Side-chain changes in a minibinder against DinB

The starting design is a three-helix, 63-residue minibinder modelled against the damage-inducible protein DinB from Bacteroidota.

Target sequence: MPHKSFKQFEFEHWSNSLILDSLRLMSSPDERCLLLFSHLLSSHAMWLCRLKHTDMNCTLFQERTLDECALLMKANLEGWRKFLTVKTDHDLETDIEFMSAWEENPRKRTMRIEDAIIHLINHSSYHRGQIVARMKGHVAELPVSTYIMFASNLVAS

Starting binder sequence: MDYDEEQLARLAQIRKLAKKSKDIEEFVRKLKANFSNKQLNEVAFSLEQIFDSFLDELEKRQK

Predicted complex (target, then binder):
Amino acid sequence: MPHKSFKQFEFEHWSNSLILDSLRLMSSPDERCLLLFSHLLSSHAMWLCRLKHTDMNCTLFQERTLDECALLMKANLEGWRKFLTVKTDHDLETDIEFMSAWEENPRKRTMRIEDAIIHLINHSSYHRGQIVARMKGHVAELPVSTYIMFASNLVAS
Amino acid sequence: MDYDEEQLARLAQIRKLAKKSKDIEEFVRKLKANFSNKQLNEVAFSLEQIFDSFLDELEKRQK
Repeated sequence: MPHKSFKQFEFEHWSNSLILDSLRLMSSPDERCLLLFSHLLSSHAMWLCRLKHTDMNCTLFQERTLDECALLMKANLEGWRKFLTVKTDHDLETDIEFMSAWEENPRKRTMRIEDAIIHLINHSSYHRGQIVARMKGHVAELPVSTYIMFASNLVAS
Repeated sequence: MDYDEEQLARLAQIRKLAKKSKDIEEFVRKLKANFSNKQLNEVAFSLEQIFDSFLDELEKRQK
């Protein structure tokens, strides 16, 4: 059984599936939407590789077709499932290091693995919002891809 | 692990490419023209921050 935080990646897969379906309905691929969608999927792979201490086999800005994005979505879901299957709450309180560059000079920073997961969900939700905003007027219906829709259930009558 | 001098120079060059780019598509094209995948991956976490900051800056200009 994966750690309970895997629900966040189930949300990611569900949300990204709605975005992917909507992008496939657009008559001409919007370069910005494709770039942002491929980027957010690469970011998930990047963080997983950092946590596993393995090399990425792509870049943050790898160009992908929508079919290639679908393959990466599946790979990310399974990779995070596997990573979280051996994790306890205590394991997720462990720090991870990275170099950031908000300032002109890069600085070493740390955060807990649990916060890196929260960051990933927030980061991809941010980019999905940018993508949906650009879909406006180009698809018949905008996807409703936010967490409350994923996590809520209609009350049975 | 800290960046070495070559990696720091690489990031400085990346920031200059962002400043010379009119949008994120042009920025990404310039990155790919100037650096190998390995070079980009070695600084990927910093690069993500630079990209996201640049995208935020561009959106402010369109308001």

The binder's third helix lies across the target's helices, meeting H39, S43, M46, H123 and H127. Its second helix rests against target R32, L35, L36 and F61, while its first helix and N-terminus reach the target stretch from M99 to K108. All structures and outcomes here are computed predictions, and none has been checked by experiment. Mutations always refer to the binder, and the starting design is the first running best.

1. True or false: R29G/E48Y/I50V would boost the binder's affinity for the target. Prediction: false; affinity drops sharply, and no reliable bound arrangement emerges. The mutations remove binder R29's salt bridge to target E31 and replace E48, which hydrogen-bonds to target S43. A bulky tyrosine may fit that polar site poorly, and glycine may loosen the second helix, but their effects cannot be separated.

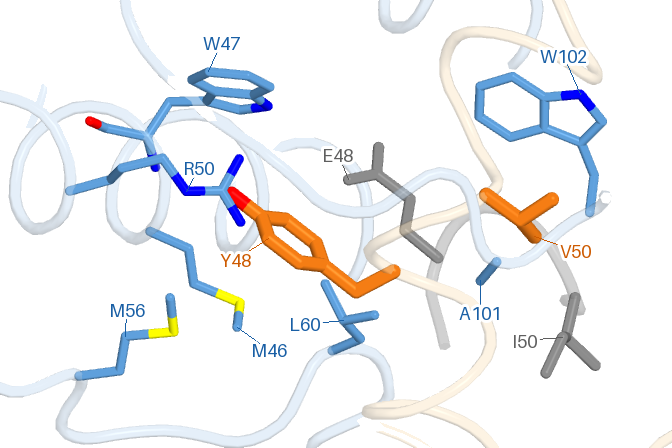
E48Y and I50V are shown with old side chains in gray, new ones in orange, and target residues including M46, W47 and W102 in blue. Throughout, dashed lines are the polar contacts of just the one model drawn; some don't hold up in repeat predictions, and the text doesn't count them.

2. Were the binder to carry E48V/L55R, how would it fare relative to the running best? Prediction: likely far worse. Binder V48 touches target H39, M46 and L60 but cannot hydrogen-bond to S43. Binder R55 gains a hydrogen bond to target H127, which apparently does not make up for the losses at position 48 and elsewhere.

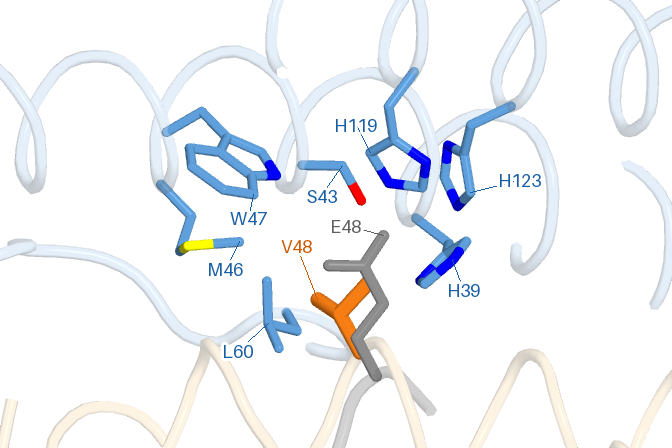
E48V is shown among target H39, S43, M46 and L60.

3. If the running best acquires F45L/L47F/F51L, which direction would binding move? Prediction: steeply downward, most likely. Binder positions 45 and 47 keep their partners, but L51 loses target L35 and L36, which the phenylalanine ring reaches. A smaller side chain plausibly leaves that hydrophobic patch underfilled, though the other mutations may contribute.

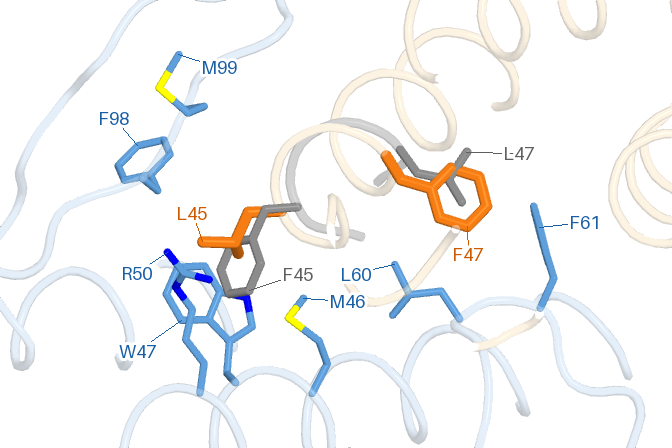
F45L and L47F appear beside target M46, W47, L60 and F61.

4. True or false: I24L/E48K/D56T would strengthen binding. Prediction: false; the design fares far worse, with no dependable placement on the target. In the running best, binder E48 and D56 hydrogen-bond to target S43 and Y126, respectively. Lysine reverses the charge at 48 and cannot accept a hydrogen bond, making it a reasonable suspect.

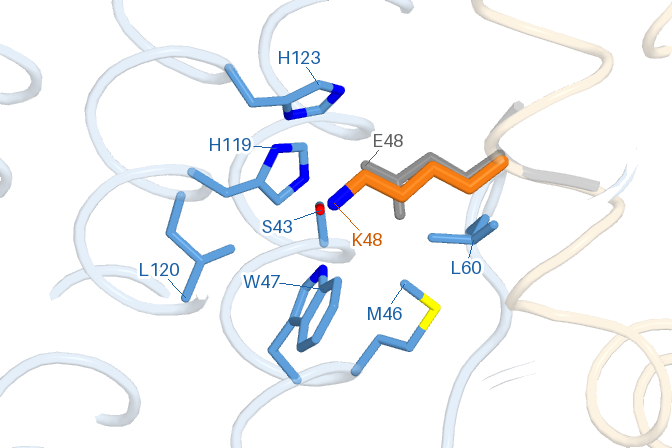
E48K is overlaid on the earlier design's pose near target S43, H119 and H123.

5. With M1E/F51Y, how would the binder compare with the running best? Prediction: likely much worse. Binder E1 brings a negative charge close to target E97. Binder Y51 keeps target H39 and F61 but loses L35 and L36, and binder K32 lets go of F61. Charge repulsion, an awkward hydroxyl beside the leucines, or both could be responsible.

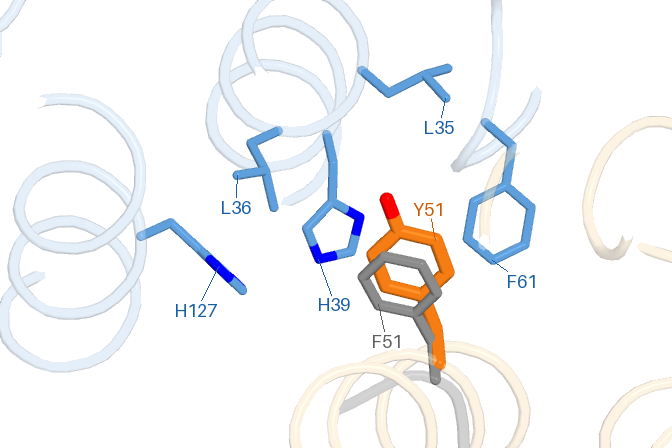
F51Y is shown with target L35, L36, H39 and F61.

6. Suppose the running best acquires R15P/E25R/L55R: which way would binding move? Prediction: far downward, with no convincing complex. Binder R15's hydrogen bonds to the target backbone at A101 and E103 are given up for a proline that may disrupt the first helix. E25R also puts a positive charge where the binder has a salt bridge to target R32.

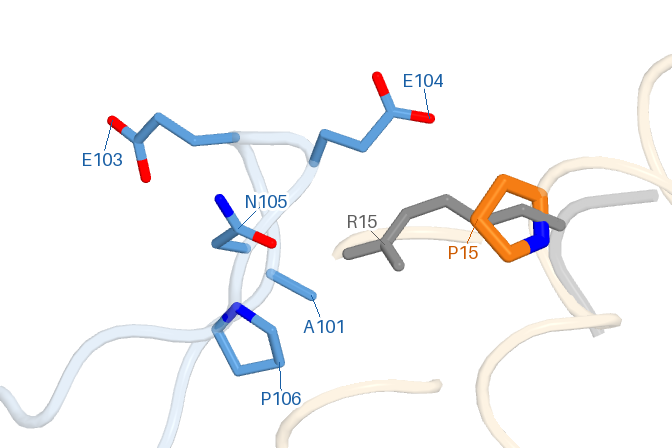
R15P is overlaid on the earlier design's pose beside target A101, E103 and P106.

7. True or false: L31I/F45Q/F51M would raise affinity. Prediction: false; affinity falls a long way. Binder I31 still meets target F61, and Q45 adds a hydrogen bond to target R50, but M51 loses target L35 and L36. Giving up two aromatic rings probably costs more than the added polar contacts return.

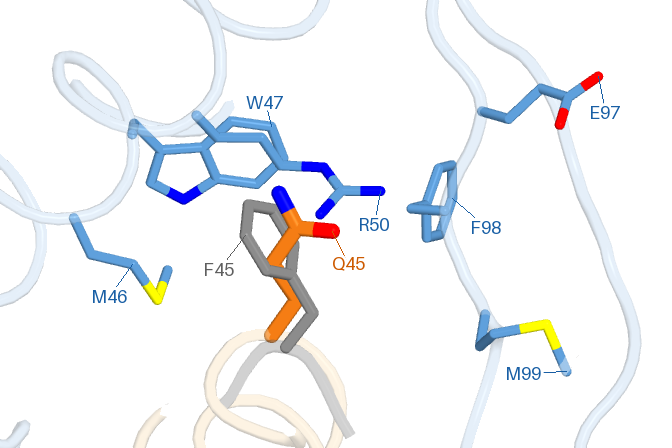
F45Q is shown against target M46, W47 and R50.

8. Were the binder to carry K32L/I50E/E59Q, how would it fare? Prediction: likely far worse than the running best. Binder K32 hydrogen-bonds to the backbone of target F61 and forms a salt bridge with E63, and leucine can do neither. Binder positions 50 and 59 only graze the target before and after, so any cost there is not evident from their contacts.

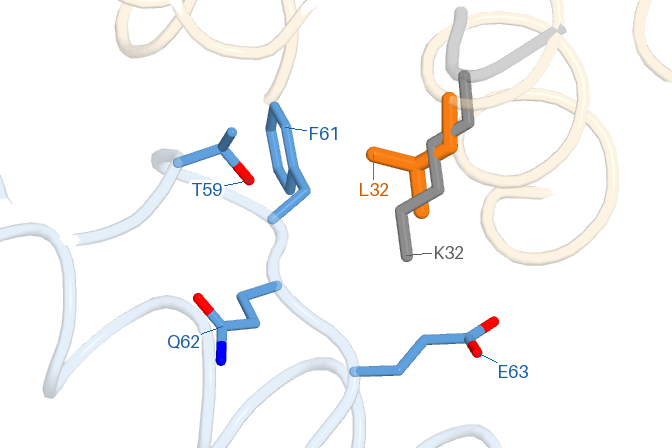
K32L appears beside target F61, Q62 and E63.

9. If N37Y/S46K/E48K enters the running best, where would binding go? Prediction: sharply downward, with no trustworthy binding geometry. The original residues touch target T59, hydrogen-bond to the M99 backbone and hydrogen-bond to S43, respectively. A bulky ring and two new positive charges may keep the third helix from settling in.

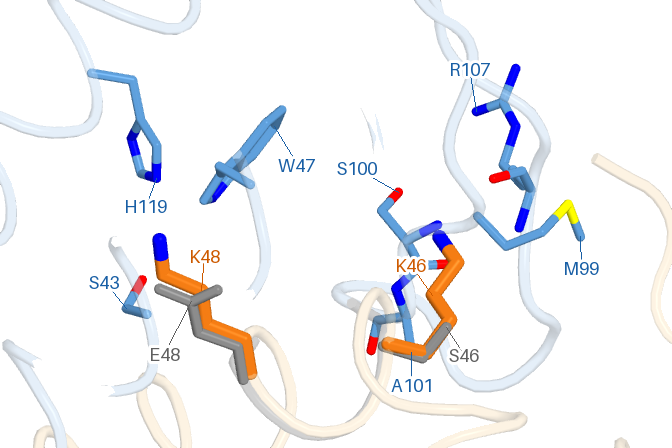
E48K and S46K are overlaid on the earlier design's pose near target S43, W47 and M99.

10. True or false: L11V/I24L/K32R would improve affinity. Prediction: false; affinity goes down. Binder R32 keeps the lysine's polar links to target F61 and E63 but no longer rests against F61. Binder L24 trades target L36 for L35, and binder R29 loses its salt bridge. Even conservative substitutions seem able to disturb the fit.

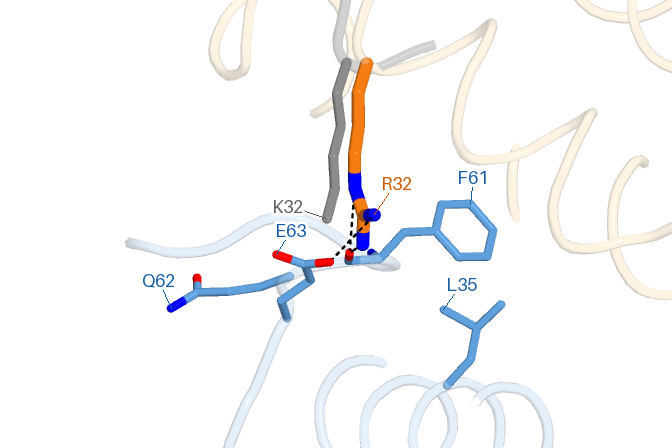
K32R is shown with target L35, F61 and E63.

11. How would a binder carrying E48D/Q49G/F51A fare against the running best? Prediction: likely far worse, and it finds no well-defined position on the target. Alanine removes the ring that spans target L35, L36, H39 and F61, while glycine removes the side chain lying against S100 and W102. Alongside those deletions, the effect of shortening the acid at binder position 48 cannot be read.

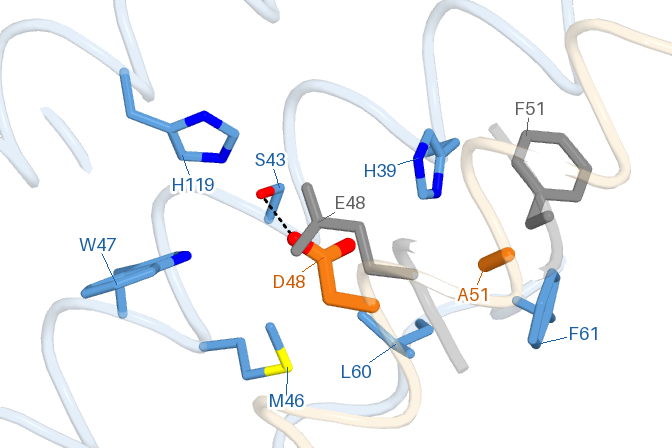
E48D and F51A appear among target H39, S43, M46 and F61.

12. In a hypothetical where the running best acquires L40Q/Q49M/S53M, which direction would binding move? Prediction: upward, most likely. Binder M49 keeps target S100 and W102 and adds F98, while M53 settles against W102, which serine only brushes. Binder Q40 hardly reaches the target. Flexible, nonpolar methionines around these aromatic rings plausibly outweigh the salt bridges lost at binder R29 and K32, though no mutation is tested alone. All three carry forward in the new running best.

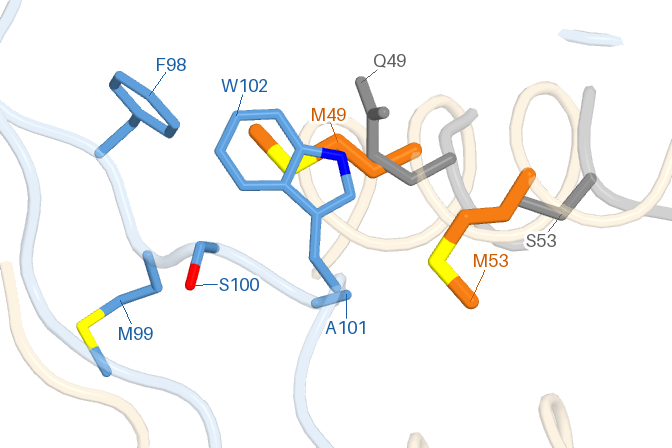
Q49M and S53M are shown beside target F98, S100 and W102.

13. True or false: S46P/L55Q would boost affinity. Prediction: true; affinity goes up. Binder P46 exchanges a hydrogen bond to the target M99 backbone for close contact with A101 and W102. Binder Q55 replaces leucine's contact with target Y126 with a hydrogen bond to Q130. The N-terminal contacts also rearrange, with binder M1 pairing backbone to backbone with target E97 and binder D2 losing its salt bridge. Either mutation could supply the gain, and both join the running best.

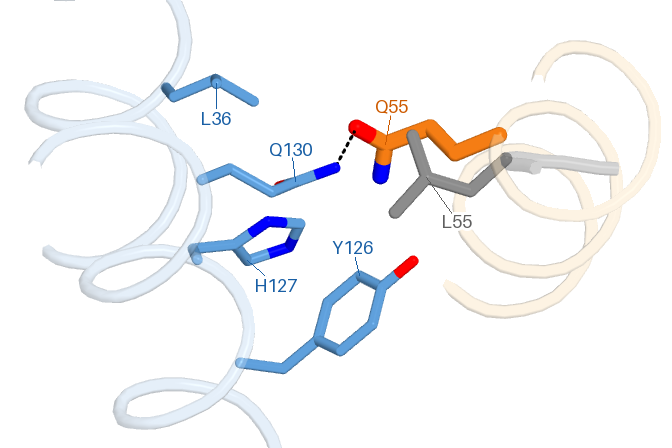
L55Q is shown near target Y126, H127 and Q130.

14. Were the binder to carry I24P/E48D, how would it fare? Prediction: likely on par with the running best, which stays unchanged. Binder D48 keeps the hydrogen bond to target S43 and adds others to H39 and H123, while binder D52 loses its bond to H123 and P24 loses target L36. The shorter acid appears acceptable here, although gains and losses may be cancelling.

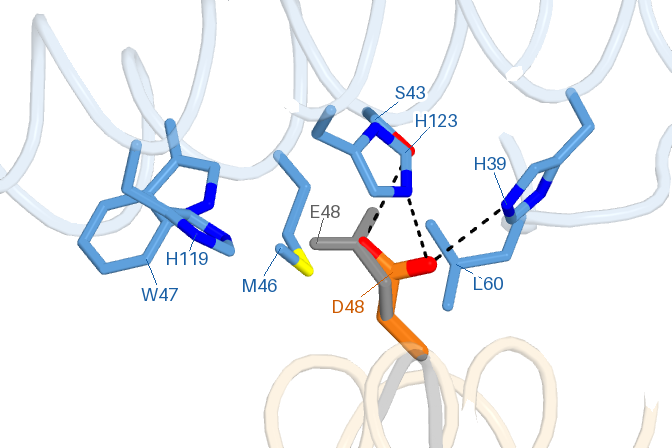
E48D appears among target H39, S43, L60 and H123.

15. If the running best takes on M1H/E48P, which way would binding move? Prediction: a long way downward. Binder P48 touches target H39 and L60 but loses the S43 hydrogen bond, and it may strain the helix. Binder H1 also lacks the backbone pairing with target E97. The result fits a preference for an acid at 48 without isolating it.

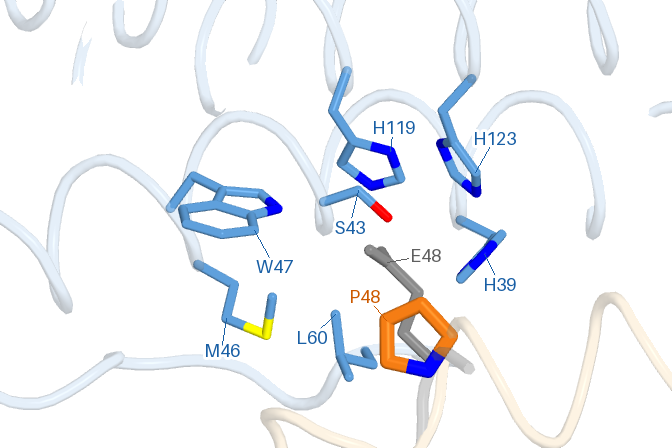
E48P is shown with target H39, S43 and L60.

16. True or false: I24P/Q55L/D56E would tighten binding. Prediction: false; affinity stays about level, and the running best is kept. The binder loses its hydrogen bonds to target Q130 and Y126, and position 24 loses target L36. New contacts from binder E25 and F27 may compensate, or the lost ones may simply contribute little.

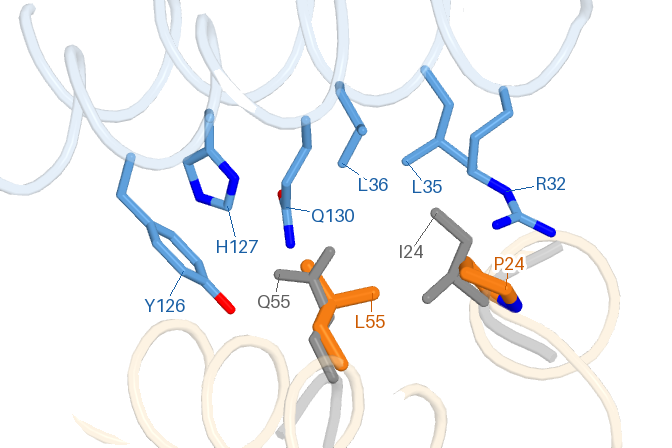
I24P and Q55L appear with target R32, L36, Y126 and Q130.

17. With L8V/M49Y/D52R, how would the binder fare relative to the running best? Prediction: likely worse. Binder Y49 adds a hydrogen bond to target W102, but R52 gives up aspartate's bond to target H123 and leans on Y126 instead. Binder V8 meets target P106 as nearby contacts with E97 and A101 slip. Reversing the charge beside the target's histidines is one possible cause.

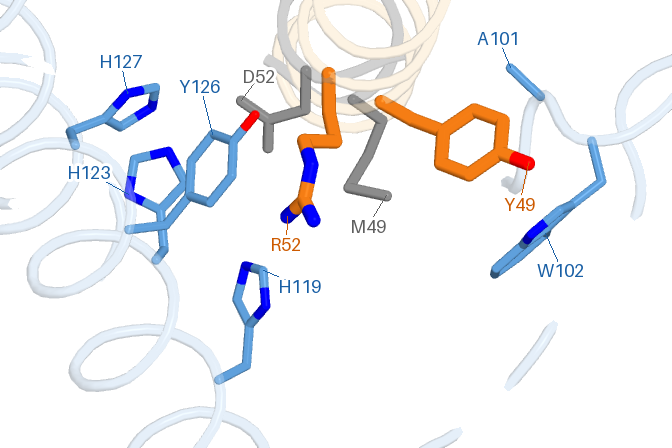
M49Y and D52R are shown near target W102, H123 and Y126.

18. Suppose the running best acquires R15Q/D23L: where would binding go? Prediction: steeply downward, with no credible docked structure. Binder R15 hydrogen-bonds to the target A101 backbone and lies against E104, a reach glutamine may lack. Binder D23 scarcely meets the target, but it sits just before the second helix, where aspartate could stabilize the fold by capping it.

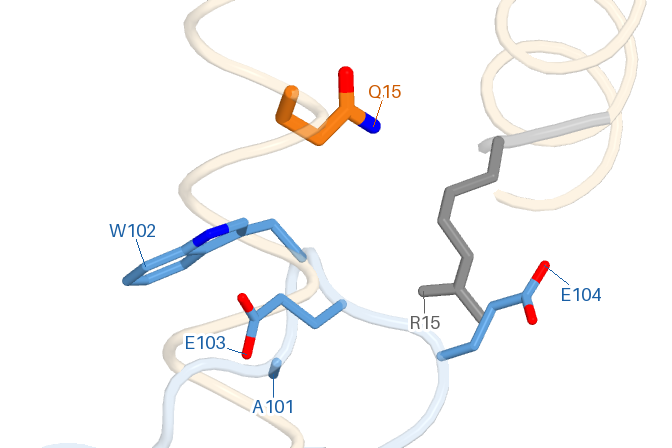
R15Q is overlaid on the earlier design's pose beside target A101, W102 and E104.

19. True or false: R15H/N41D would increase affinity. Prediction: false; affinity goes down. Binder H15 bonds to the target backbone at W102 instead of A101 and loses E104. Binder D41 keeps target T59 but loses M56 and the hydrogen bond to the C58 backbone, probably because aspartate lacks asparagine's donor group. Either change could explain the decline.

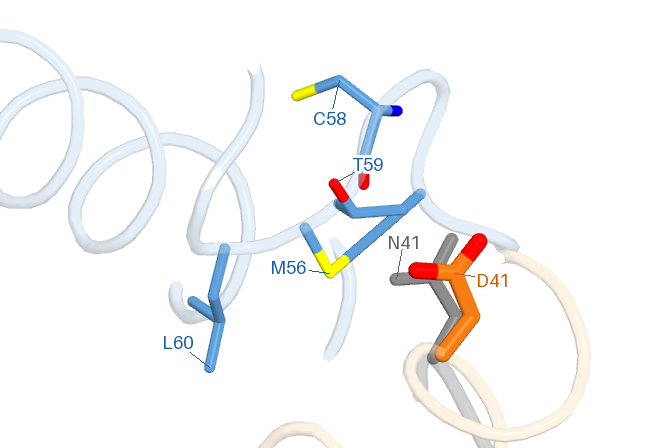
N41D is shown beside target M56, C58 and T59.

The best design overall comes from trial 13 and carries L40Q/S46P/Q49M/S53M/L55Q. It is predicted to bind far better than the starting design, with a confidently modelled interface.

Final binder sequence: MDYDEEQLARLAQIRKLAKKSKDIEEFVRKLKANFSNKQQNEVAFPLEMIFDMFQDELEKRQK

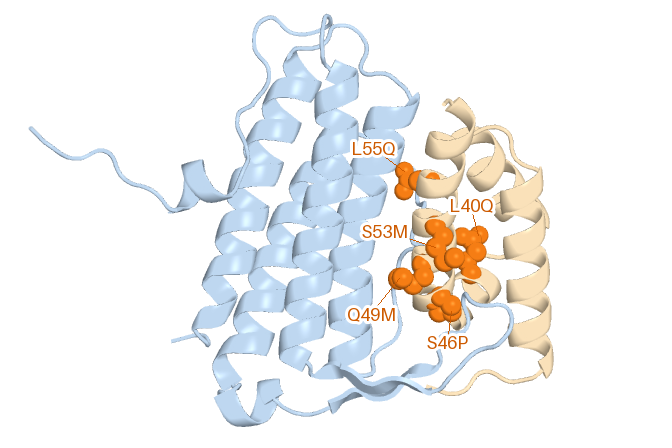
The final complex shows the target in pale blue and the binder in pale orange, with side chains that differ from the start as orange spheres.

What does this target want from a binder? The predictions favor a third helix that combines nonpolar coverage with well-placed acids, although every trial changes several residues, so preferences at single positions are inferences. Binder P46, M49 and M53 gather around target W102, and both improvements add nonpolar contact there. Binder F45 covers target M46, W47 and R50, and F51 fits among L36, H39 and F61. Every variant replacing either phenylalanine is predicted to fare far worse.

At binder position 48, the predictions favor glutamate or aspartate, able to hydrogen-bond to target S43, with binder D52 nearby to meet target H123. They also favor keeping binder R15, K32 and N41, which hydrogen-bond to the backbone of target loops. Binder positions 24, 55 and 56 appear more tolerant, at least of proline, leucine and glutamate, respectively.

The predictions argue against losing the acid at 48, shrinking the rings at 45 and 51, and placing like charges opposite target R32 or E97. Proline depends on its site, appearing in an improved design at 46 but in much poorer ones at 15 and 48. An added hydrogen bond is no assurance of better predicted binding when other contacts are lost along with it.